Tuning a nanobody against Helicobacter acyl carrier protein

The target was acyl carrier protein from Helicobacter: MEIVEKLFQEIGREDVTRDMEDLLEDGIIDSVDVIAFLSAAEKYYNKPISADFIEFDSFSNFANIRAMLDRALQGQ

The starting nanobody, numbered sequentially along its chain, was: EVKLVESGGGLVQPGGSLRLSCAASGSSSSLLVMGWYRQTPGKQRDLVADIFNFGGADYGDSVKGRFTISRDNTKNTVYLQMNSLKPEDTAVYYCYGVGGLSREYWGQGTQVTVSS

A model of the two together, with the target as the first chain:
């Protein structure tokens, strides 16, 4: 299971799937979802995720989320 | 440690406007999210609005179109412009923020009362 899929399932959003686009832009996910997703990611990796790595399109789709996670975790 | 200080609450007539401010101090780190929740006695806190450090904003359904959230990252301050106020908007308004390790910070609250 892809890690981004796993994290959405962890926060109760298994309805969010890898083929979706414009997740934040179209309101498919909201700020509560983003906060919960990041909390689940920090717990899974046991590392902080700095807001400095999060850009306006970081939560647009699974590829962008995965790229954001890779950048944030490598910079540690 | 981050501290959040609200200002701008008060008494206003229906149809009036108020502007709330909340300044974050005590940290050099950016907060991912800053925003406002409100609470009436005996009820849970409800989201009013919040805004990401990159500018994306979200609003509770009951305030959409009437309230506007904005943020000045250079001052670590979030603002809530409240227009067309209704008696139902009467509540204690709490500033909140989310930082690293998803740590939540809460202000002390400011009373907003909408009454004739």
């Amino acid at each position: 299971m892809e890690i981004v899929e796993k994290l959405f399932q962890e926060i109760g959003r298994e309805d969010v799937t890898r083929d979706m686009e414009d997740l934040l832009e179209d309101g498919i996910i909201d700020s509560v979802d983003v906060i919960a997703f990041l909390s689940a990611a920090e717990k899974y990796y046991n590392k902080p995720i700095s807001a400095d790595f999060i850009e306006f399109d970081s939560f647009s789709n699974f590829a962008n989320i995965r790229a954001m996670l890779d950048r944030a975790l490598q910079g540690q | 440690e981050v501290k959040l200080v609200e200002s701008g609450g008060g008494l206003v007539q229906p149809g009036g406007s108020l502007r709330l401010s909340c300044a974050a101090s005590g940290s050099s780190s950016s907060l991912l999210v800053m925003g406002w929740y409100r609470q009436t006695p005996g009820k849970q806190r409800d989201l009013v609005a919040d805004i990401f450090n990159f500018g994306g904003a979200d609003y509770g359904d009951s305030v959409k179109g009437r309230f506007t959230i904005s943020r000045d990252n250079t001052k670590n301050t979030v603002y809530l412009q409240m227009n067309s106020l209704k008696p139902e908007d009467t509540a204690v308004y709490y500033c909140y923020g989310v930082g690293g390790l998803s740590r939540e910070y809460w202000g002390q609250g400011t009373q907003v009362t909408v009454s004739s």

Nothing here was measured, and every structure and outcome is a computer prediction.

The first candidate grafted G100N and L101F onto the starting design, which improved its predicted grip. Both sit in CDR3. Gly100 had only grazed the target's Glu42, whereas Asn100 lay against its Pro48. Phe101 kept leucine's backbone hydrogen bond to Glu42 and its contact with Pro48, and also spread over the target's Glu42 and Lys47, whose carbon stems can support an aromatic ring. Both mutations were kept, with their separate contributions unknown.

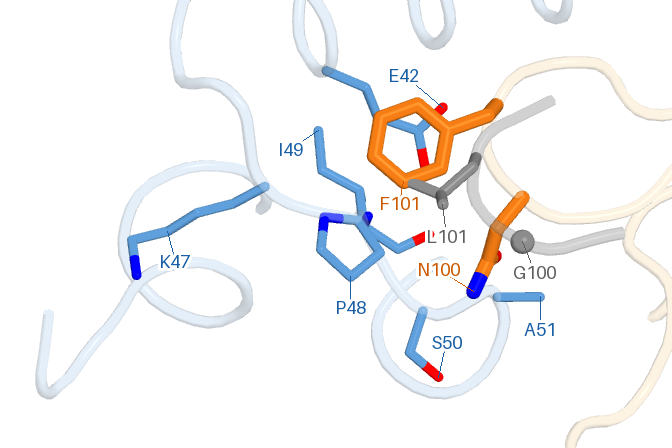
G100N and L101F near the target's Glu42, Lys47 and Pro48, with old side chains gray, new ones orange and target residues blue. In every panel, a dashed line is a polar contact in that particular model; the description keeps to bonds found in a majority of the models.

Carrying L31W and L32D in CDR1, the binder was expected to attach far less firmly, and it could not be placed reliably on the target. Leu31 had been peripheral, but Leu32 had nestled against the target's Leu38, Ala51 and Ile54. Burying a charge in that greasy patch is probably costly, though the bulky tryptophan may share the blame.

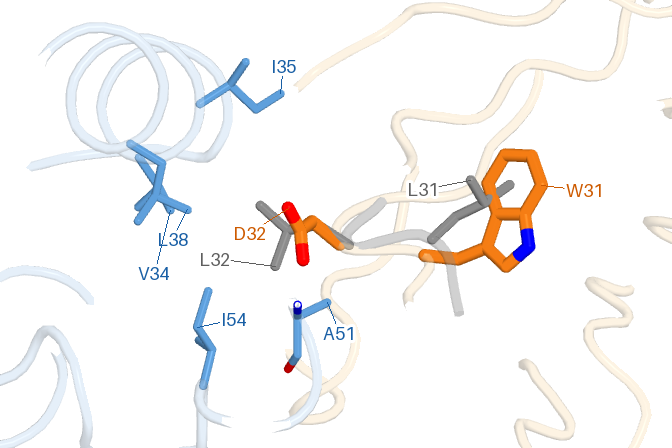
L31W and L32D, laid onto the earlier design's pose, beside the target's Leu38, Ala51 and Ile54.

V33F in CDR1 and N100L in CDR3 made for a much looser predicted binder than the best design so far, with no dependable binding position. Val33 had touched the target's Ile35, and Asn100 its Pro48. Phenylalanine may have been too large, or leucine a poor substitute for a polar amide.

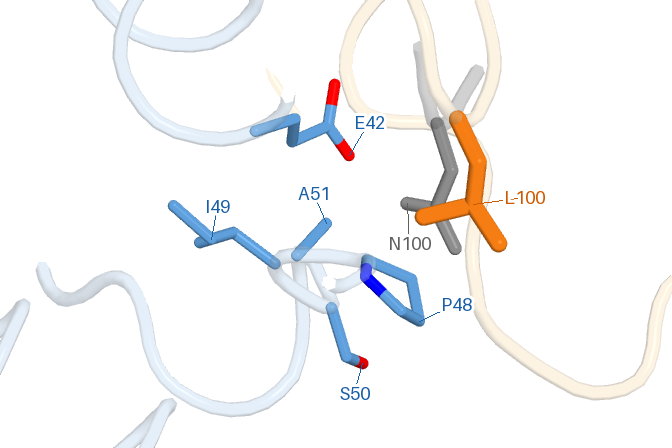
N100L near the target's Glu42, Pro48 and Ile49.

For L31V with F101L, the takeaway was that predicted binding deteriorated. Val31 made no lasting contact, though Leu31 had only brushed the target's Ala51. Going back to Leu101 gave up the ring's contacts with the target's Glu42 and Lys47, and the binder's Ser102 lost a hydrogen bond to Ser39. This hinted that the ring mattered, without isolating it.

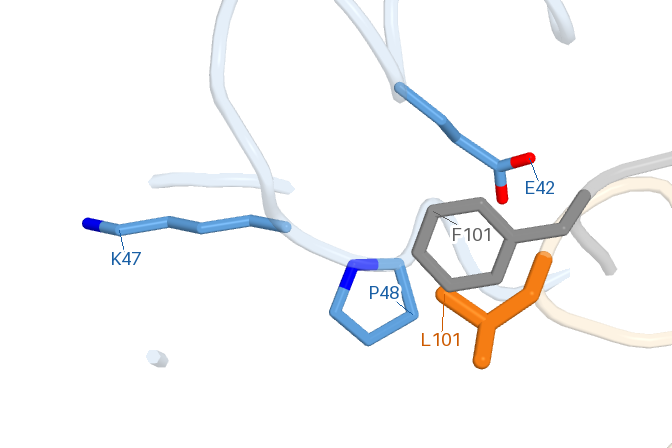
F101L beside the target's Glu42, Lys47 and Pro48.

With S30L in CDR1 and F54V in CDR2, the binder was predicted to rank alongside the best design so far. Leu30 used its backbone to hydrogen-bond to the target's Asp52, which had also been serine's partner. Val54 fell short of the target's Leu24 but still met Ile54, Glu55 and Phe56, which may have been enough. Neither mutation was kept.

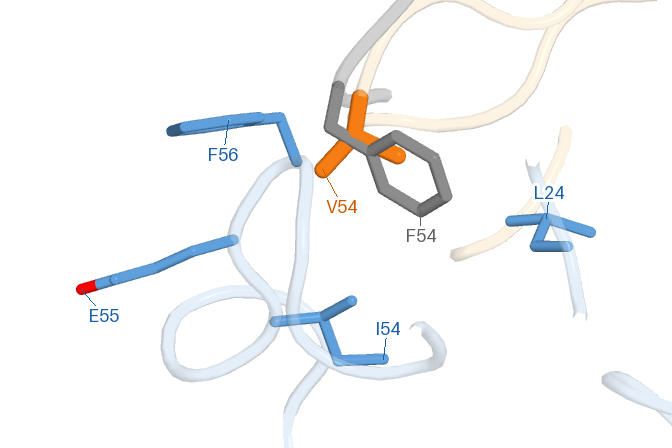
F54V among the target's Leu24, Ile54, Glu55 and Phe56.

Adding D58N in CDR2 and S102L in CDR3 left the modelled grip about the same. Asn58 lost aspartate's hydrogen bond to the target's Ser31. Leu102 traded serine's hydrogen bonds to the target's Ile35 backbone and Ser39 for contact with Leu38, Ser39 and Glu42. Nearby, the binder's Val98 left Ile35 and Phe101 lost its bond to Glu42. Gains and losses may have cancelled, and the pair was set aside.

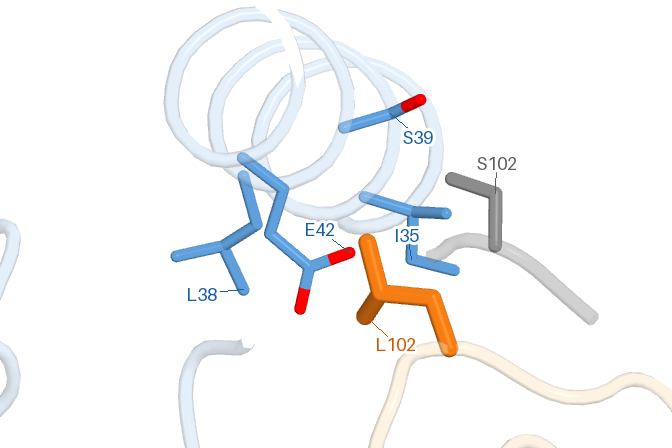
S102L against the target's Ile35, Leu38, Ser39 and Glu42.

Carrying L32R and D58L, the binder was predicted to attach less firmly, and its placement became uncertain. Arginine brought a charge to the nonpolar patch Leu32 had covered, while Leu58 had no side-chain group to bond with the target's Ser31. Either could have been responsible.

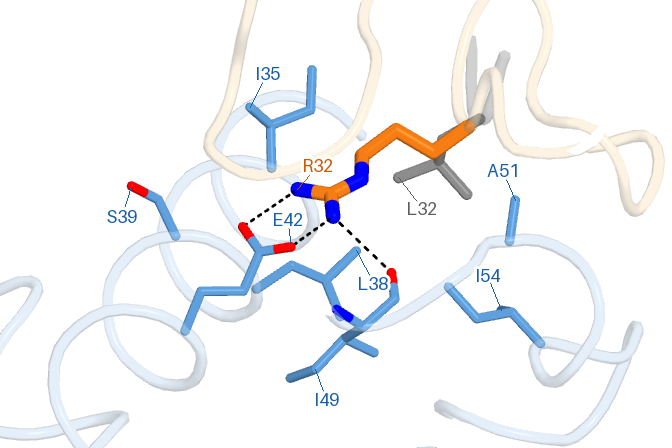
L32R near the target's Leu38, Glu42, Ala51 and Ile54.

F54I and D58P, both in CDR2, gave a looser binder in the prediction. Ile54 of the binder kept the same target partners that valine had, again missing Leu24. Pro58 lost the hydrogen bond to the target's Ser31 and only skimmed Leu24. Since valine and Asn58 had been tolerated with similar losses, proline's rigid backbone is a suspect, but the contacts do not settle it.

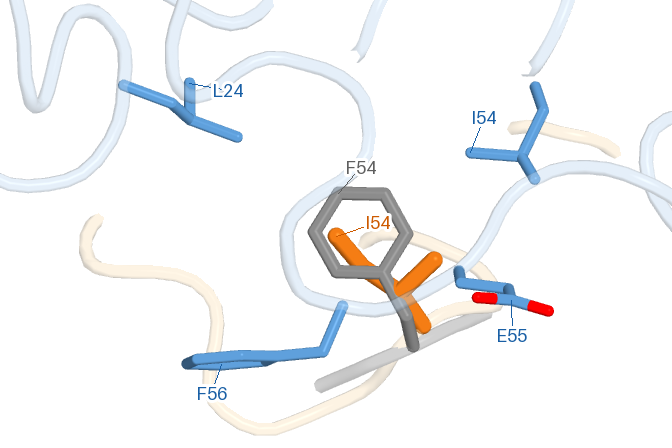
F54I beside the target's Leu24, Ile54, Glu55 and Phe56.

The takeaway for F101M with S102H was weaker computed binding. Met101 held on to the target's Glu42 and Pro48 but lost Lys47. His102 kept the hydrogen bond to the target's Ile35 backbone and leaned on Ile35 and Ser39, without serine's bond to the latter. As with leucine, a non-aromatic residue at 101 covered less of the target, which may explain part of the decline.

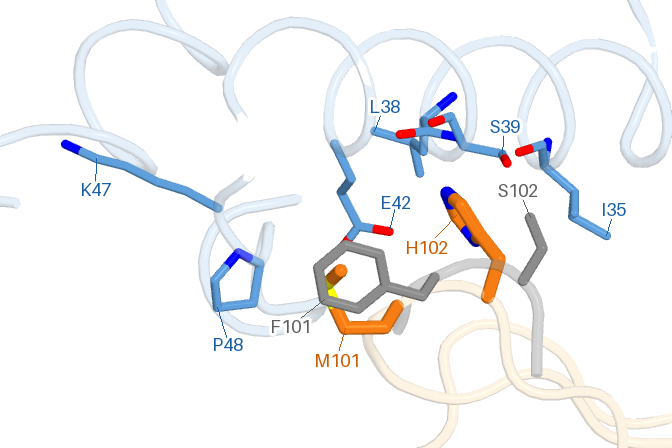
F101M and S102H near the target's Ile35, Ser39, Glu42, Lys47 and Pro48.

With F52Y in CDR2, the predictions put the binder level with the best design so far. The new hydroxyl came with a hydrogen bond to the backbone of the target's Ser31, but the ring lost its contacts with Leu24 and Val34. It looked like an even trade, and Phe52 stayed.

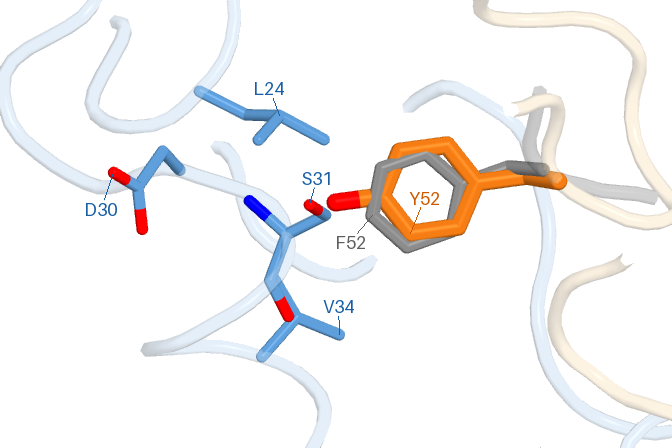
F52Y beside the target's Leu24, Ser31 and Val34.

Grafting F54L and S102L onto the best design so far greatly loosened its predicted grip and left no trustworthy arrangement of the complex. Phe54 had spanned the target's Leu24, Ile54, Glu55 and Phe56, and Ser102 had bonded to the target's helix. Leu102 had been tolerated earlier, as had a smaller residue at 54, so the old contacts do not explain a drop this large.

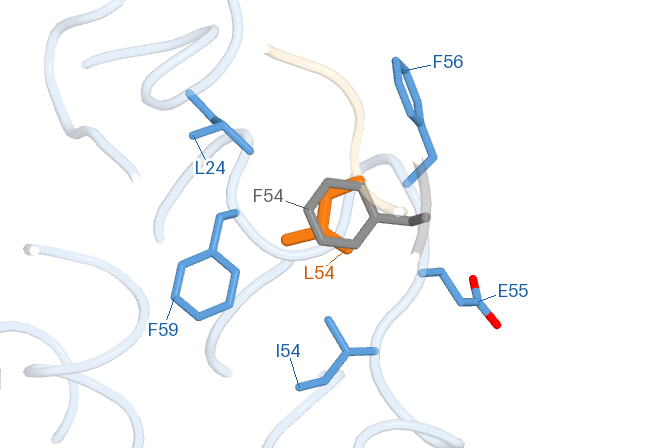
F54L near the target's Leu24, Ile54, Phe56 and Phe59.

Carrying L32Y, the binder was expected to attach more firmly. Tyr32 preserved leucine's contacts with the target's Leu38, Ala51 and Ile54 and added hydrogen bonds to Glu42 and the Ile49 backbone. Tyrosine seems to suit this site because its ring covers the nonpolar patch while its hydroxyl reaches the polar rim. The binder's Asn53 also gained a bond to the target's Ile54 backbone, Asn100 met Glu42, and Phe101 reached Lys43. The mutation was carried forward.

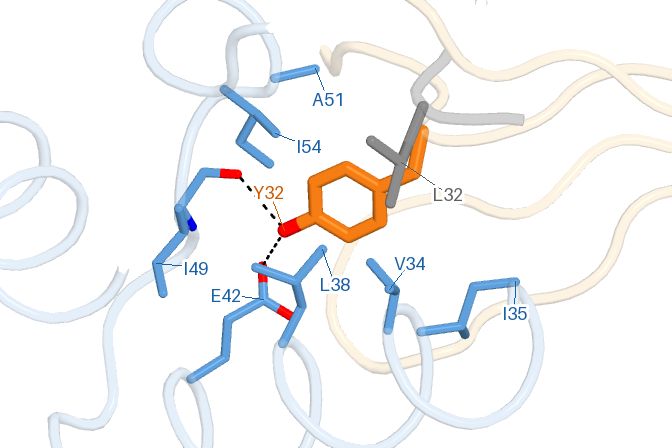
L32Y among the target's Leu38, Glu42, Ile49, Ala51 and Ile54.

S102A made the binder tighter than the best design so far, by prediction, and was kept. Ala102 gave up serine's hydrogen bond to the target's Ser39 and only lightly touched Ile35, Ser39 and Glu42. The contacts do not account for the gain, but that hydrogen bond was evidently dispensable.

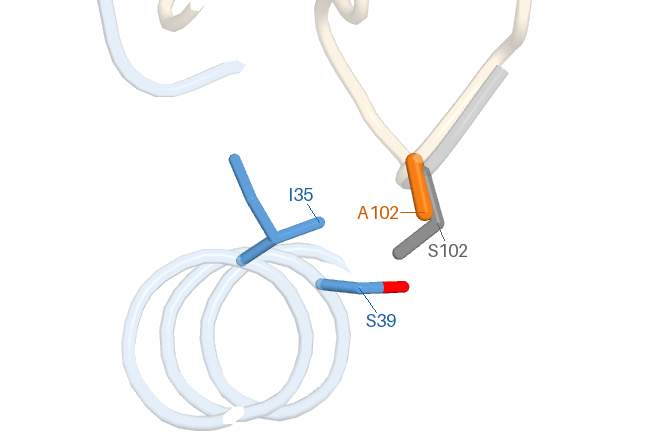
S102A beside the target's Ile35 and Ser39.

For F101D, the takeaway was that predicted binding deteriorated sharply, with no reliable placement on the target. Phe101 had covered the target's Glu42, Lys43, Lys47 and Pro48. The lysines might seem to invite an acid, but aspartate removed the ring's broad surface and probably put a negative charge close to Glu42.

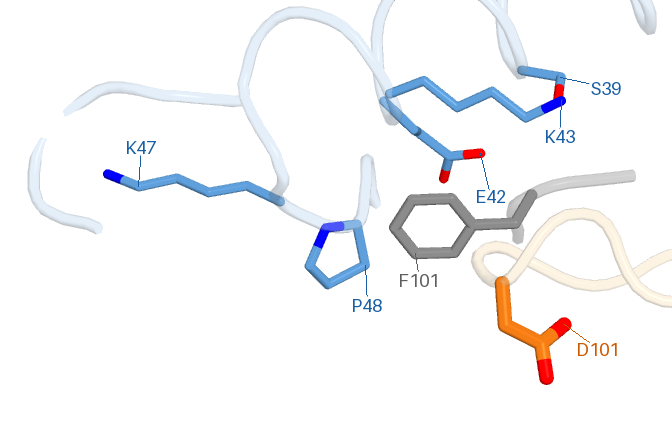
F101D, laid onto the earlier design's pose, near the target's Glu42, Lys43, Lys47 and Pro48.

With S28V and V33L in CDR1, the binder ranked above the best design so far in predicted binding. Position 28 made no lasting target contact before or after. Leu33 rested on the target's Ile35 as valine had, and the binder's Asn53 lost its bond to the target's Ile54 backbone. Leucine may fit Ile35 better, or Val28 may influence the loop's shape, but the contacts show no clear cause. Both were kept.

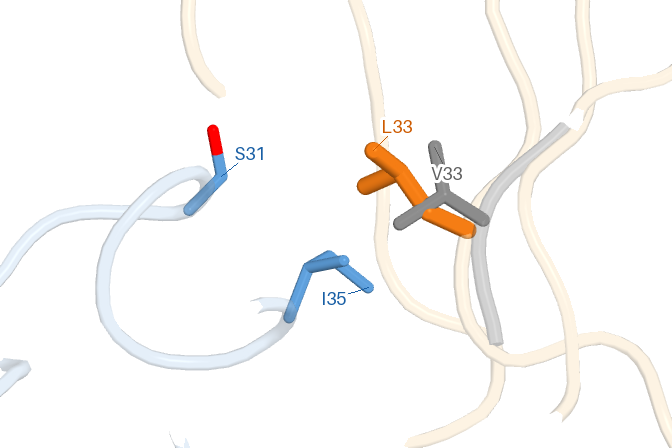
V33L near the target's Ser31 and Ile35.

Adding V98I in CDR3 left the predicted grip essentially unchanged. Ile98 touched the target's Ile35 just as valine had, while the binder's Leu33 lost contact with it. The two side chains may have competed for the same surface, and Val98 was retained.

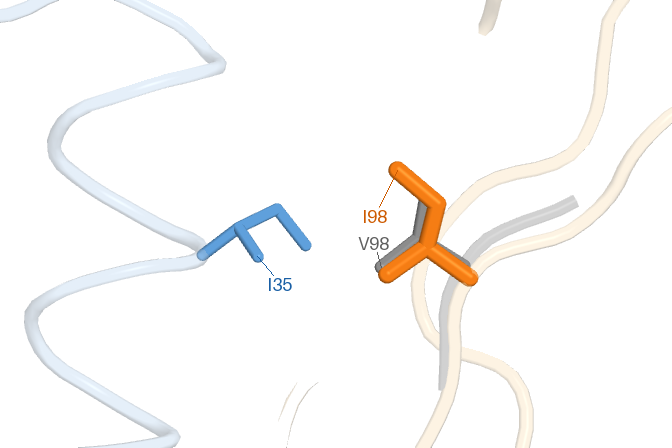
V98I against the target's Ile35.

The best design overall carried S28V, L32Y, V33L, G100N, L101F and S102A. It had a confidently modelled interface and was predicted to bind far better than the starting nanobody.

Its sequence was: EVKLVESGGGLVQPGGSLRLSCAASGSVSSLYLMGWYRQTPGKQRDLVADIFNFGGADYGDSVKGRFTISRDNTKNTVYLQMNSLKPEDTAVYYCYGVGNFAREYWGQGTQVTVSS

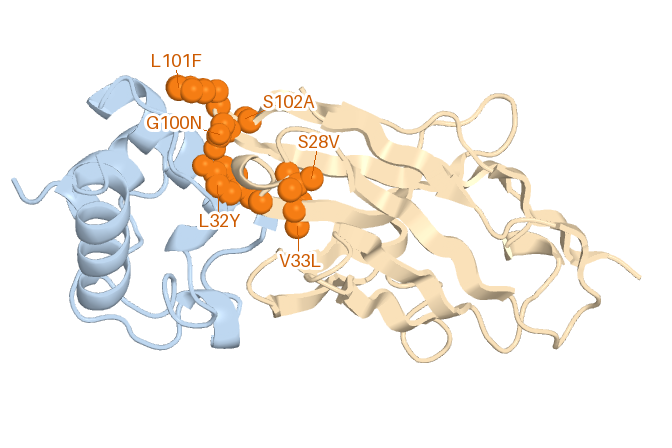
The final complex, with the target pale blue, the binder pale orange and side chains that differ from the start as orange spheres.

Against this target, the predictions favored aromatic coverage backed by well-placed hydrogen bonds. The clearest cases were tyrosine at binder position 32, covering the target's Ile35, Leu38, Ala51 and Ile54 while bonding to Glu42 and the Ile49 backbone, and phenylalanine at 101, lying across Glu42, Lys43, Lys47 and Pro48. The binder's Asn100 bonded to the same partners as Tyr32, while Ser29 and Asn53 held the target's Ala51 backbone.

Around the target's Ile35, the favored design used medium aliphatic residues at binder positions 33 and 98, and a small alanine at 102. An aromatic ring at 52 sat by the target's Ser31, and Phe54 met the target's loop from Ile54 to Phe56, where valine was also tolerated in one pairing. The predictions argued against aspartate at 101. On the weaker evidence of paired mutations, they also discouraged other non-aromatic residues there, a charge at 32, phenylalanine at 33, leucine at 54 or 100, and proline or leucine at 58.